One tryptophan stands out in the target site, a broad aromatic surface on a helix, with alanines and a valine as its near neighbors. The target is SoxR from Actinomycetota, a redox-sensitive transcriptional activator, and the binder is a minibinder of 87 residues. Every structure here was modelled, and every step was judged by predicted interface quality, not by measured affinity.

Target sequence: MASLLTIGEVSERSGVAPSALRFYESRGLISSVRTTGNQRRFRRDVLRRVAIIQAANQVGLSLQEIGGCLAVLPVGRMARAADWVEVAERLRPLVDRRLADIEELRRELGGASPGGGVAQR

Starting binder sequence: SEEEDREALKKFKEFMKRYLRVYFSKLDAIQRLAEREERSSSSRSTGSRRTRRLLRRFLGIDRRTPRRRERIIYTLDEFFGEFDDDD

Predicted structure:
Amino acid sequence: MASLLTIGEVSERSGVAPSALRFYESRGLISSVRTTGNQRRFRRDVLRRVAIIQAANQVGLSLQEIGGCLAVLPVGRMARAADWVEVAERLRPLVDRRLADIEELRRELGGASPGGGVAQR
Amino acid sequence: SEEEDREALKKFKEFMKRYLRVYFSKLDAIQRLAEREERSSSSRSTGSRRTRRLLRRFLGIDRRTPRRRERIIYTLDEFFGEFDDDD
């Protein structure tokens, strides 16, 4: 099927290189199914997984952290909106921490006091 | 209910998009600060080394080109929004 994608199609749609997709699979972040000809295929909802992995990894979450959040998704059935709400709730505090980290870095570099540089925090 | 869940996911999608935009904006500001310090003729190398050390740490996190950054936001909006666009 129309609902199954090759690794090349996932790569084209997501912008993620096939080697990175294979790495995600080896880490259990995405899963493939095998056709009768033993060809690797992905369900279309893999694109949502890849979008989340890219976004979270871009802001500094490790693949291990991301995998922990995605692990609440069901095995053997299609994930529903409620399942993705649970993923979102697990991701939120991790993302908030990264925003705080980059805000602290910005403050230290761009907002440092010019008043003699001796001001305490 | 499923309607409440769809609304929560729409809010989460918008949160992630806003967060990525803020994060990229802050990284760009930090990069501009680092570039200004590099072009300085000042002998104050301590600030430049600190800036480079911190950027090296964050560059390992954000190694993607501006085009790829926009692709990530687009992909998140496109594929995560399928819950919202089925109707």

The tryptophan is the target's Trp84. In the starting design, the binder's Phe80 and Phe83 both rested against it, as did Leu9. The binder's long first helix supplied most of the interface, running from the target's Ala81 to its Gly110. Its second helix, with Arg50, Leu54 and Phe58, met the target around Asp101 to Leu109, and its third and fourth helices covered the region around Arg13, Arg44 and Arg48. This design was the first parent sequence.

Step 1 combined Asp5→Glu + Tyr19→His + Phe24→Tyr + Ile72→Pro, and predicted affinity fell far below that of the parent sequence. Before the edits, Tyr19 contacted the target's Val59, Val95 and Leu99, Phe24 met Gln58, Asp5 met Ala81, Ala82 and Val85, and Ile72 lay against Gln54, Ala55 and Gln58. Afterwards the model could not place the binder reliably, so no new contacts can be read. Proline tends to disrupt helices, and Ile72 sits in the third one, which may have contributed. The parent sequence was kept.

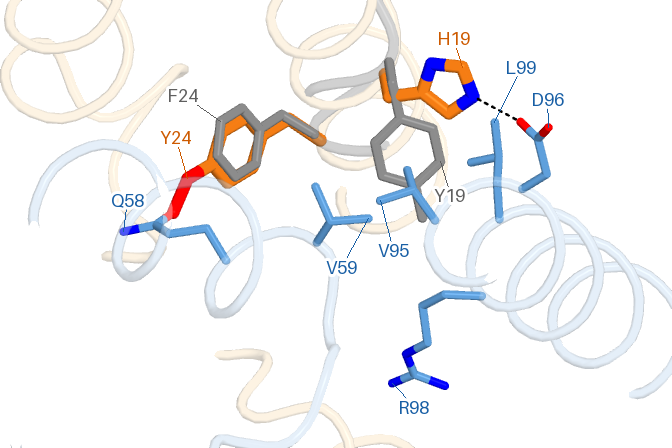
Close-up of Tyr19→His and Phe24→Tyr, with the old side chains gray, the new ones orange and the target's Gln58, Val59, Val95, Asp96, Arg98 and Leu99 blue. Only one of the repeated predictions is pictured each time, with dashes for its possible hydrogen bonds; the text counts only contacts that most of the models share.

Step 2 combined Tyr23→Phe + Phe83→Asp + Asp84→Phe + Asp87→Glu, giving what was probably a better binder by prediction. In the first helix, Phe23 kept Tyr23's contacts with the target's Val59 and Ile102. In the fourth, Asp83 lost the contacts Phe83 had made with Arg48 and Trp84, while Phe84, where an aspartate had touched nothing steadily, met Arg44, Asp45, Leu47 and Arg48. Glu87 reached Met78. The new aromatic contact at 84 may have outweighed the one lost at 83, though the edits were not separated. All four entered the parent sequence.

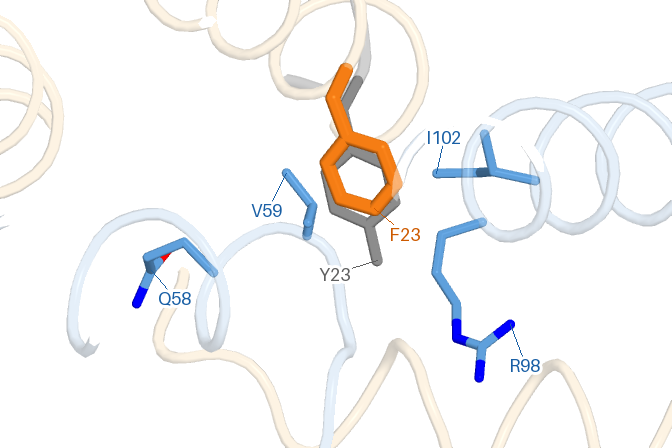
Close-up of Tyr23→Phe, with the target's Gln58, Val59, Arg98 and Ile102.

Step 3 tried Arg6→His + Phe24→Ile + Leu27→Asn + Phe84→Lys, and the takeaway was a large predicted deterioration in binding. His6 settled against the target's Ala81, which Arg6 had only grazed. The other edits lost ground: Ile24 no longer held Gln58, Asn27 no longer held Ile102, and Lys84 gave up all of Phe84's contacts. A lysine facing the target's Arg44 and Arg48 probably met like charge. The parent sequence stood.

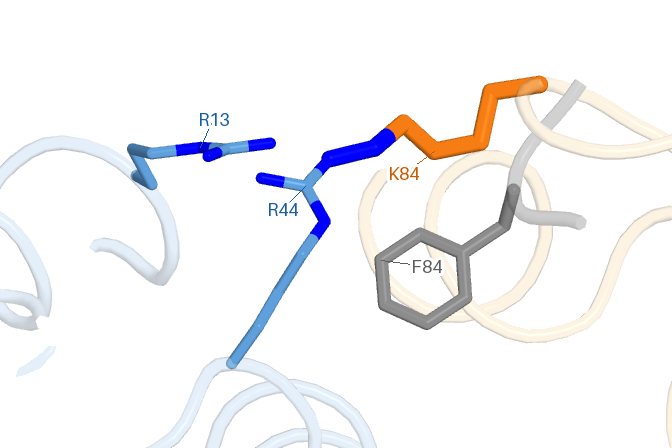
Close-up of Phe84→Lys, with the old binder laid onto the new pose and the target's Arg13 and Arg44 shown.

Step 4 tried Leu9→Ile + Leu20→Gln + Arg57→Leu + Ile61→Val, and the predicted strength of binding persisted, about level with the parent sequence. Ile9 kept the target's Ala81 and Trp84 and added Arg48. Gln20 still lay on Ala55, now with a side-chain hydrogen bond to its backbone. Leu57, in the second helix, lost Arg57's hydrogen bond to the backbone of Gly60, but also its like-charge proximity to Arg98. Val61, in a loop, let go of Gln58. These gains and losses may simply have offset one another. None of the edits was carried forward.

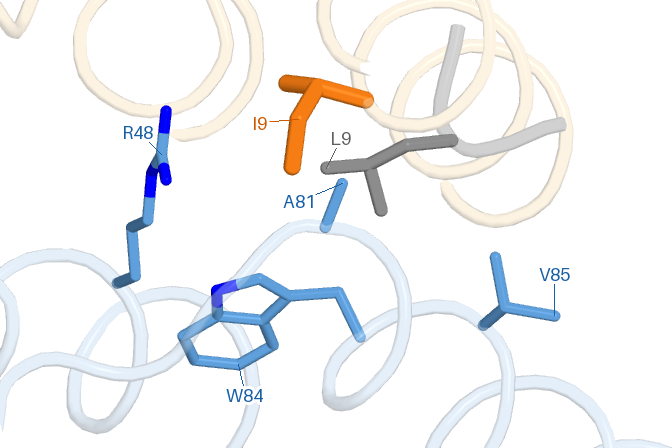
Close-up of Leu9→Ile, with the target's Arg48, Ala81, Trp84 and Val85.

Step 5 paired Lys26→Glu + Phe80→Ser, and predicted affinity dropped far below the parent sequence. In the first helix, Lys26 had paired with the target's Glu103 while sitting near Arg106; Glu26 paired with Arg106 instead, but lost Leu99. In the third helix, Phe80 had covered Arg48, Ile52 and Trp84, and Ser80 kept only a backbone hydrogen bond to Arg48. The loss of a large nonpolar side chain beside Trp84 is a plausible cause, though the pair was not split. The parent sequence was unchanged.

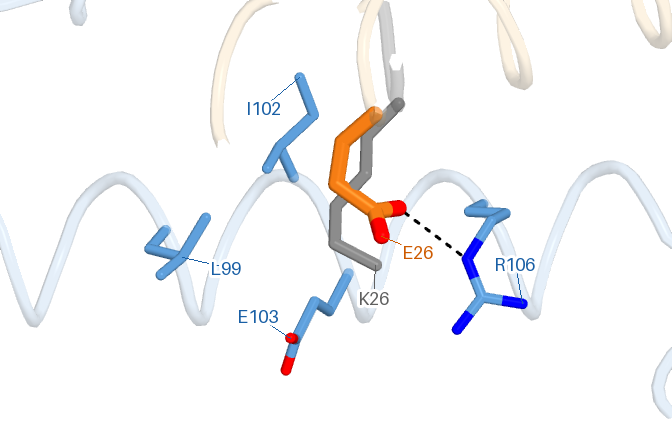
Close-up of Lys26→Glu, with the target's Leu99, Ile102, Glu103 and Arg106.

Step 6 combined Leu20→Met + Arg50→Phe + Ile61→Asp + Arg71→Gln, which was probably a neutral change by prediction. Met20 kept the target's Ala55 and added Val59. Phe50 made no steady contact, but Arg50 had only brushed Glu104 in this parent sequence. Asp61 lost Gln58, and Gln71 swapped side-chain hydrogen bonds to the backbone of Glu12 and Arg13 for a light touch on Ser14 and Gly15. The added reach of Met20 may have made up for some of these losses. The parent sequence was retained.

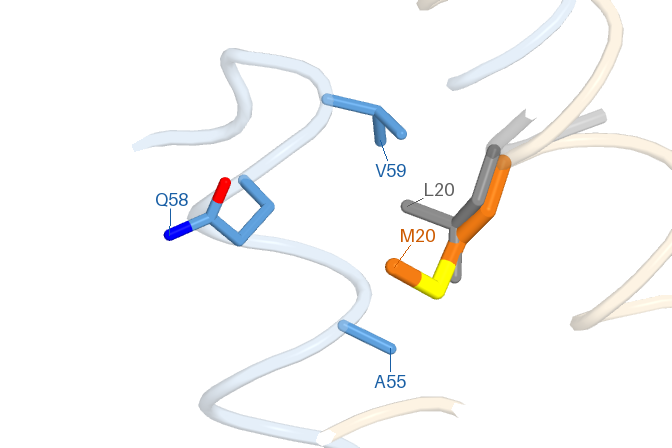
Close-up of Leu20→Met, with the target's Ala55, Gln58 and Val59.

Step 7 paired Phe15→Trp + Arg57→Leu, and the takeaway was a predicted improvement in binding. In the first helix, Phe15 had touched the target's Arg92; the larger Trp15 kept that contact and added Val95. In the second, Leu57 gave up Arg57's hydrogen bond to the backbone of Gly60 and lay against Arg98 without a like charge. Greater nonpolar coverage is a reasonable explanation, but the two edits share the credit. Both joined the parent sequence.

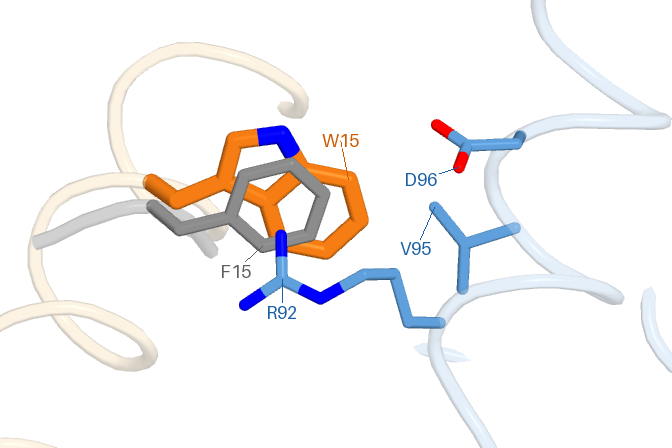
Close-up of Phe15→Trp, with the target's Arg92, Val95 and Asp96.

Step 8 paired Ala29→Asp + Phe79→Val, and the predicted strength of binding grew. Ala29, in the first helix, had made no steady contact, whereas Asp29 formed a salt bridge with the target's Arg106. In the third helix, Val79 lost Phe79's contact with Arg13 but held Leu47, added Arg48 and Ala51, and kept the backbone hydrogen bond to Arg48. The new pairing of opposite charges probably helped, although the contribution of Val79 cannot be separated from it. Both edits were carried forward.

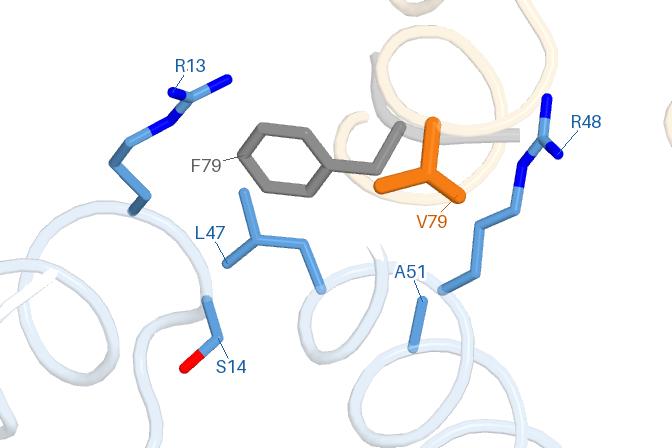
Close-up of Phe79→Val, with the target's Arg13, Ser14, Leu47, Arg48 and Ala51.

Step 9 paired Glu37→Val + Phe58→Tyr, and predicted affinity decreased relative to the parent sequence. Val37, at the far end of the first helix, gained the target's Ser113, where Glu37 had touched nothing steadily. Phe58, in the second helix, had met Arg98, Asp101, Ile102 and Leu105; Tyr58 kept only Ile102 of these and added Gly60. The extra hydroxyl may have fitted poorly in a largely nonpolar contact. Neither edit was kept.

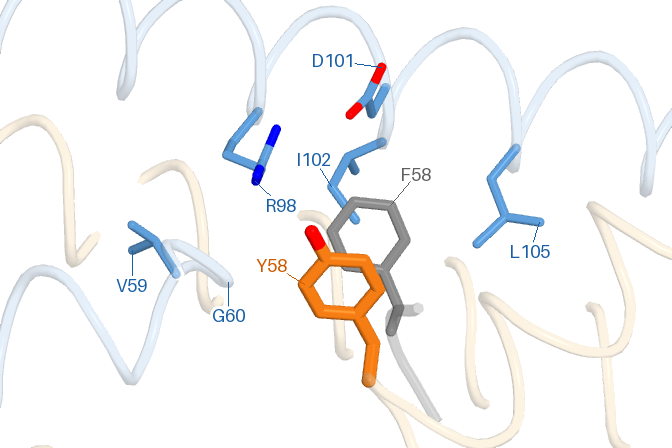
Close-up of Phe58→Tyr, with the target's Val59, Gly60, Arg98, Asp101, Ile102 and Leu105.

Step 10 combined Leu9→Phe + Arg50→Tyr + Val79→Ile + Phe84→Trp, probably a much worse binder by prediction. Phe9 kept the target's Trp84 but lost Ala81 and Val85. Tyr50 lost the salt bridges Arg50 now made with Asp101 and Glu104. Ile79 held Leu47 and Arg48 but not Ala51, and Trp84 of the binder lost Leu47 and the backbone hydrogen bond to Arg44. Removing a positive charge opposite acidic residues may have been costly, but no edit was isolated. The parent sequence stayed in place.

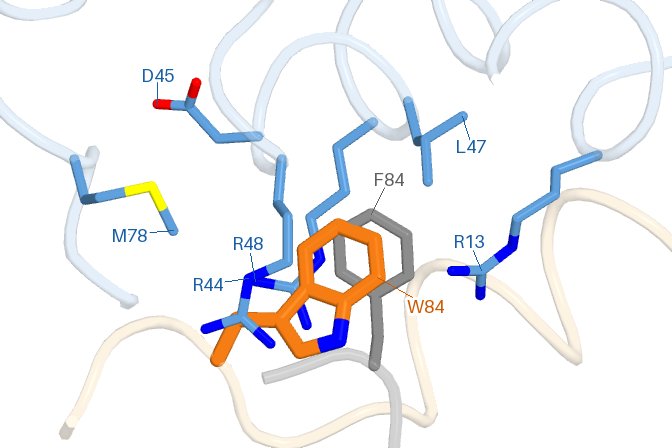
Close-up of Phe84→Trp, with the old binder laid onto the new pose and the target's Arg13, Arg44, Asp45, Leu47, Arg48 and Met78 shown.

Step 11 paired Glu2→Lys + Phe58→Tyr, and the takeaway was that binding was predicted to deteriorate. Position 2, near the start of the first helix, made no steady contact before or after. Tyr58 again kept the target's Ile102 while losing Arg98, Asp101 and Leu105. With position 2 silent, the reduced contact at 58 is the likelier source of the decline. The parent sequence was not replaced.

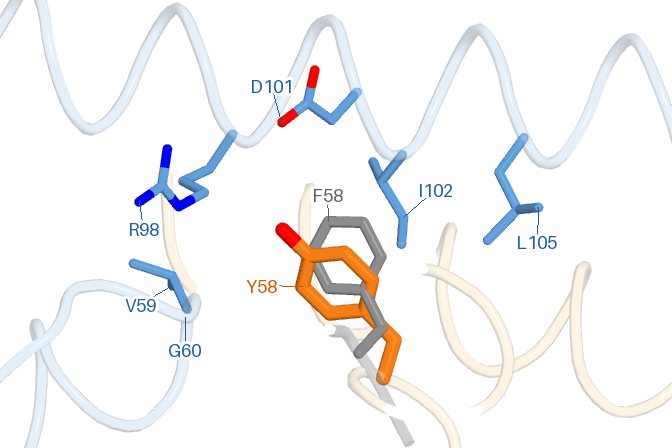
Close-up of Phe58→Tyr, with the target's Val59, Gly60, Arg98, Asp101, Ile102 and Leu105.

Step 12 paired Lys26→Ile + Phe58→Tyr, and the predicted strength of binding shrank. Ile26 kept Lys26's contacts with the target's Ile102 and Arg106, added Glu103, and removed a like charge from beside Arg106. Tyr58 once more retained only Ile102. The shared loss at 58 fits the earlier declines with this edit, though each time it had a companion. Both edits were dropped.

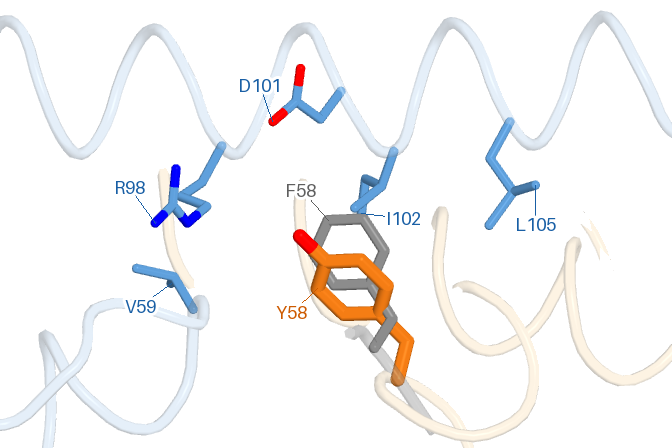
Close-up of Phe58→Tyr, with the target's Val59, Arg98, Asp101, Ile102 and Leu105.

Step 13 paired Tyr19→Phe + Val79→Ser, and predicted affinity roughly matched that of the parent sequence. Phe19, midway along the first helix, kept the target's Val95 and Leu99 and added Val59. Ser79 lost Leu47 and Ala51 but kept Arg48, including the backbone hydrogen bond. A nonpolar gain at 19 may have balanced the smaller side chain at 79. The parent sequence was left as it was.

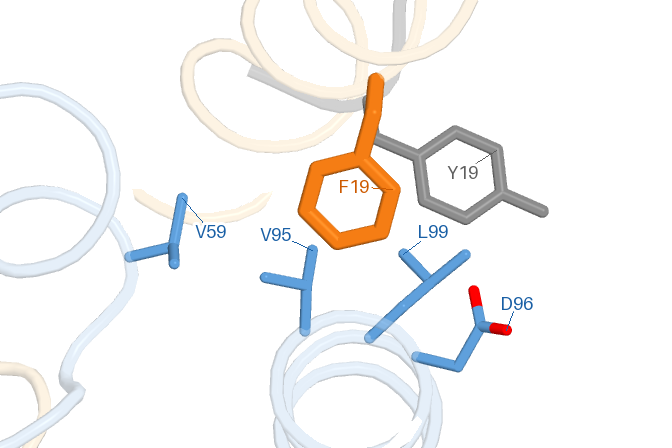
Close-up of Tyr19→Phe, with the target's Val59, Val95, Asp96 and Leu99.

Step 14 paired Phe23→Trp + Leu54→Arg, probably a worse binder by prediction. Trp23 kept the target's Val59, Leu99 and Ile102, added Arg98, and made a side-chain hydrogen bond to the backbone of Gln58. Arg54, in the second helix, formed salt bridges with Glu104 and Glu108 and a side-chain hydrogen bond to the backbone of Asp101, but lost Leu54's contact with Leu105. The listed contacts look favorable overall and do not explain the decline. Neither edit advanced.

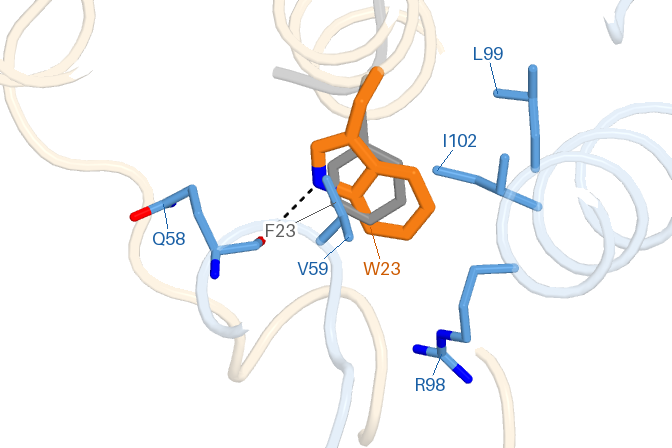
Close-up of Phe23→Trp, with the target's Gln58, Val59, Arg98, Leu99 and Ile102.

Step 15 paired Phe12→Tyr + Leu57→Glu, and the takeaway was a predicted loss of binding. In the first helix, Tyr12 kept the target's Ala88 and lost Ile52, but gained Glu89 and Arg92, with a hydrogen bond to Arg92. Glu57 exchanged Leu57's nonpolar contact with Arg98 for a salt bridge. The new polar contacts evidently did not compensate in the prediction, perhaps because nonpolar contact was given up for them. The parent sequence was kept.

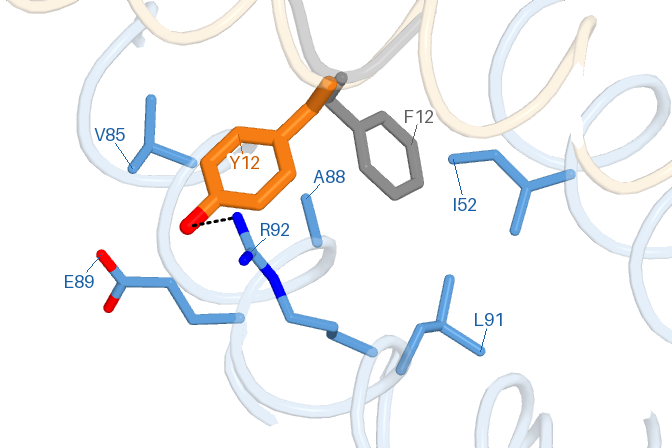
Close-up of Phe12→Tyr, with the target's Ile52, Val85, Ala88, Glu89, Leu91 and Arg92.

Step 16 paired Trp15→Phe + Lys26→Ile, and the predicted strength of binding shrank. Phe15 retained the target's Arg92 but lost Val95, the contact that had appeared with Trp15. Ile26 again held Ile102 and Arg106. The smaller ring at 15 may account for part of the decline, with the effect of Ile26 unresolved. Both edits were set aside.

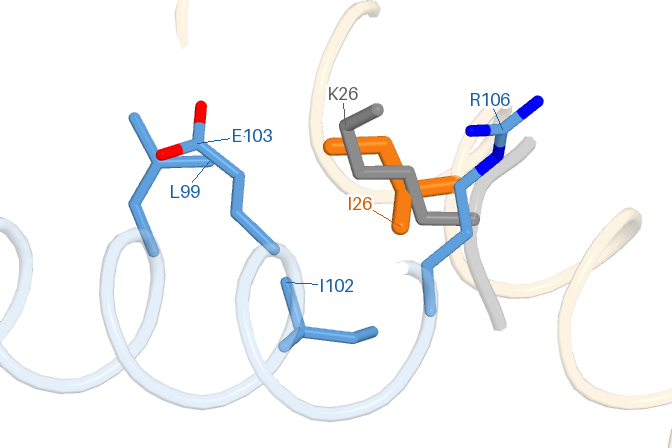
Close-up of Lys26→Ile, with the target's Leu99, Ile102, Glu103 and Arg106.

Step 17 paired Phe23→His + Phe80→Ala, and predicted affinity decreased greatly relative to the parent sequence. His23 kept the target's Val59 and Ile102 but lost Gln58 and Leu99. Ala80 merely grazed Arg48, leaving Ile52 and Trp84 without their aromatic partner. Two large nonpolar side chains were reduced at once, a likely reason for the size of the drop. The parent sequence survived.

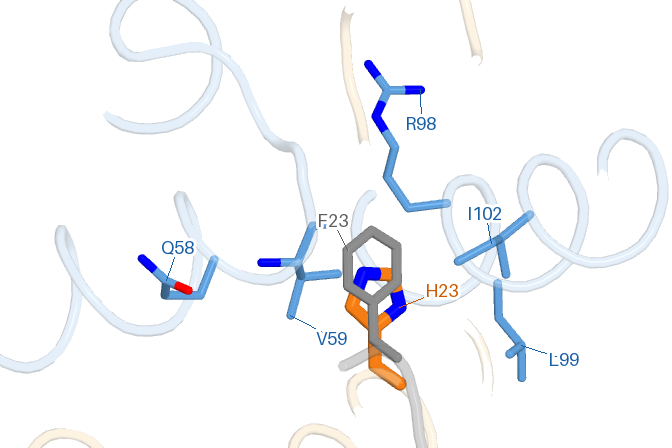
Close-up of Phe23→His, with the target's Gln58, Val59, Arg98, Leu99 and Ile102.

Step 18 paired Asp5→Met + Phe58→Trp, probably a worse binder by prediction. Met5, near the start of the first helix, contacted the same target residues as Asp5: Ala81, Ala82 and Val85. Trp58 only skimmed Arg98, Asp101 and Leu105 and lost Ile102. The larger ring system may have been too bulky for this spot. Neither edit was adopted.

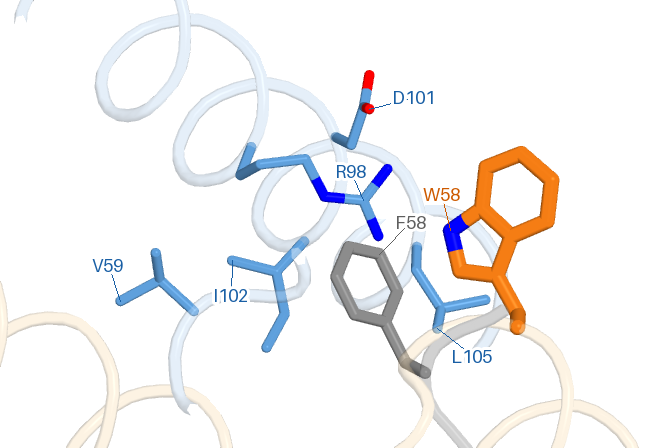
Close-up of Phe58→Trp, with the target's Val59, Arg98, Asp101, Ile102 and Leu105.

The best design overall was therefore the parent sequence established in step 8, which carried Phe15→Trp, Tyr23→Phe, Ala29→Asp, Arg57→Leu, Phe79→Val, Phe83→Asp, Asp84→Phe and Asp87→Glu. It was predicted to be far better than the starting design, with a confidently modelled interface.

Final binder sequence: SEEEDREALKKFKEWMKRYLRVFFSKLDDIQRLAEREERSSSSRSTGSRRTRRLLRLFLGIDRRTPRRRERIIYTLDEVFGEDFDDE

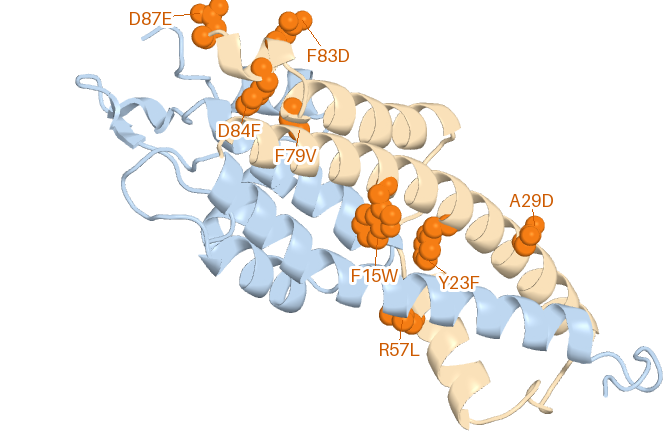
The whole final complex, with the target pale blue, the binder pale orange and the side chains that differ from the start shown as orange spheres.

Taken together, the predictions favored a binder that covers this target's nonpolar helix surfaces with well-sized side chains and places charge only where an opposite charge waits. Phenylalanine suited position 58, against Arg98, Asp101, Ile102 and Leu105; tyrosine and tryptophan there both accompanied declines. Phenylalanine also suited position 80, beside Ile52 and Trp84, where serine and alanine each appeared in large losses. At 23, phenylalanine was the favored choice, with tryptophan and histidine both appearing in weaker designs, and at 15 tryptophan was favored over phenylalanine in both directions of exchange. Position 84 favored phenylalanine near Arg44, Leu47 and Arg48, while lysine and tryptophan came with large declines. Nearly all these edits had companions, so each preference remains provisional.

For charge, an acidic residue at 29 suited Arg106, and arginine at 50 suited Asp101 and Glu104. New polar contacts were no guarantee: salt bridges at 26, 54 and 57 all came in designs predicted to be weaker. Other positions looked more forgiving. Leucine, glutamine and methionine at 20, and isoleucine, valine and aspartate at 61, all occurred in designs of similar predicted strength, as did phenylalanine for tyrosine at 19 alongside serine for valine at 79. The predictions advise against shrinking the aromatics that cover Trp84 and Ile102, placing lysine beside the target's arginines, and, more tentatively, putting proline in the third helix.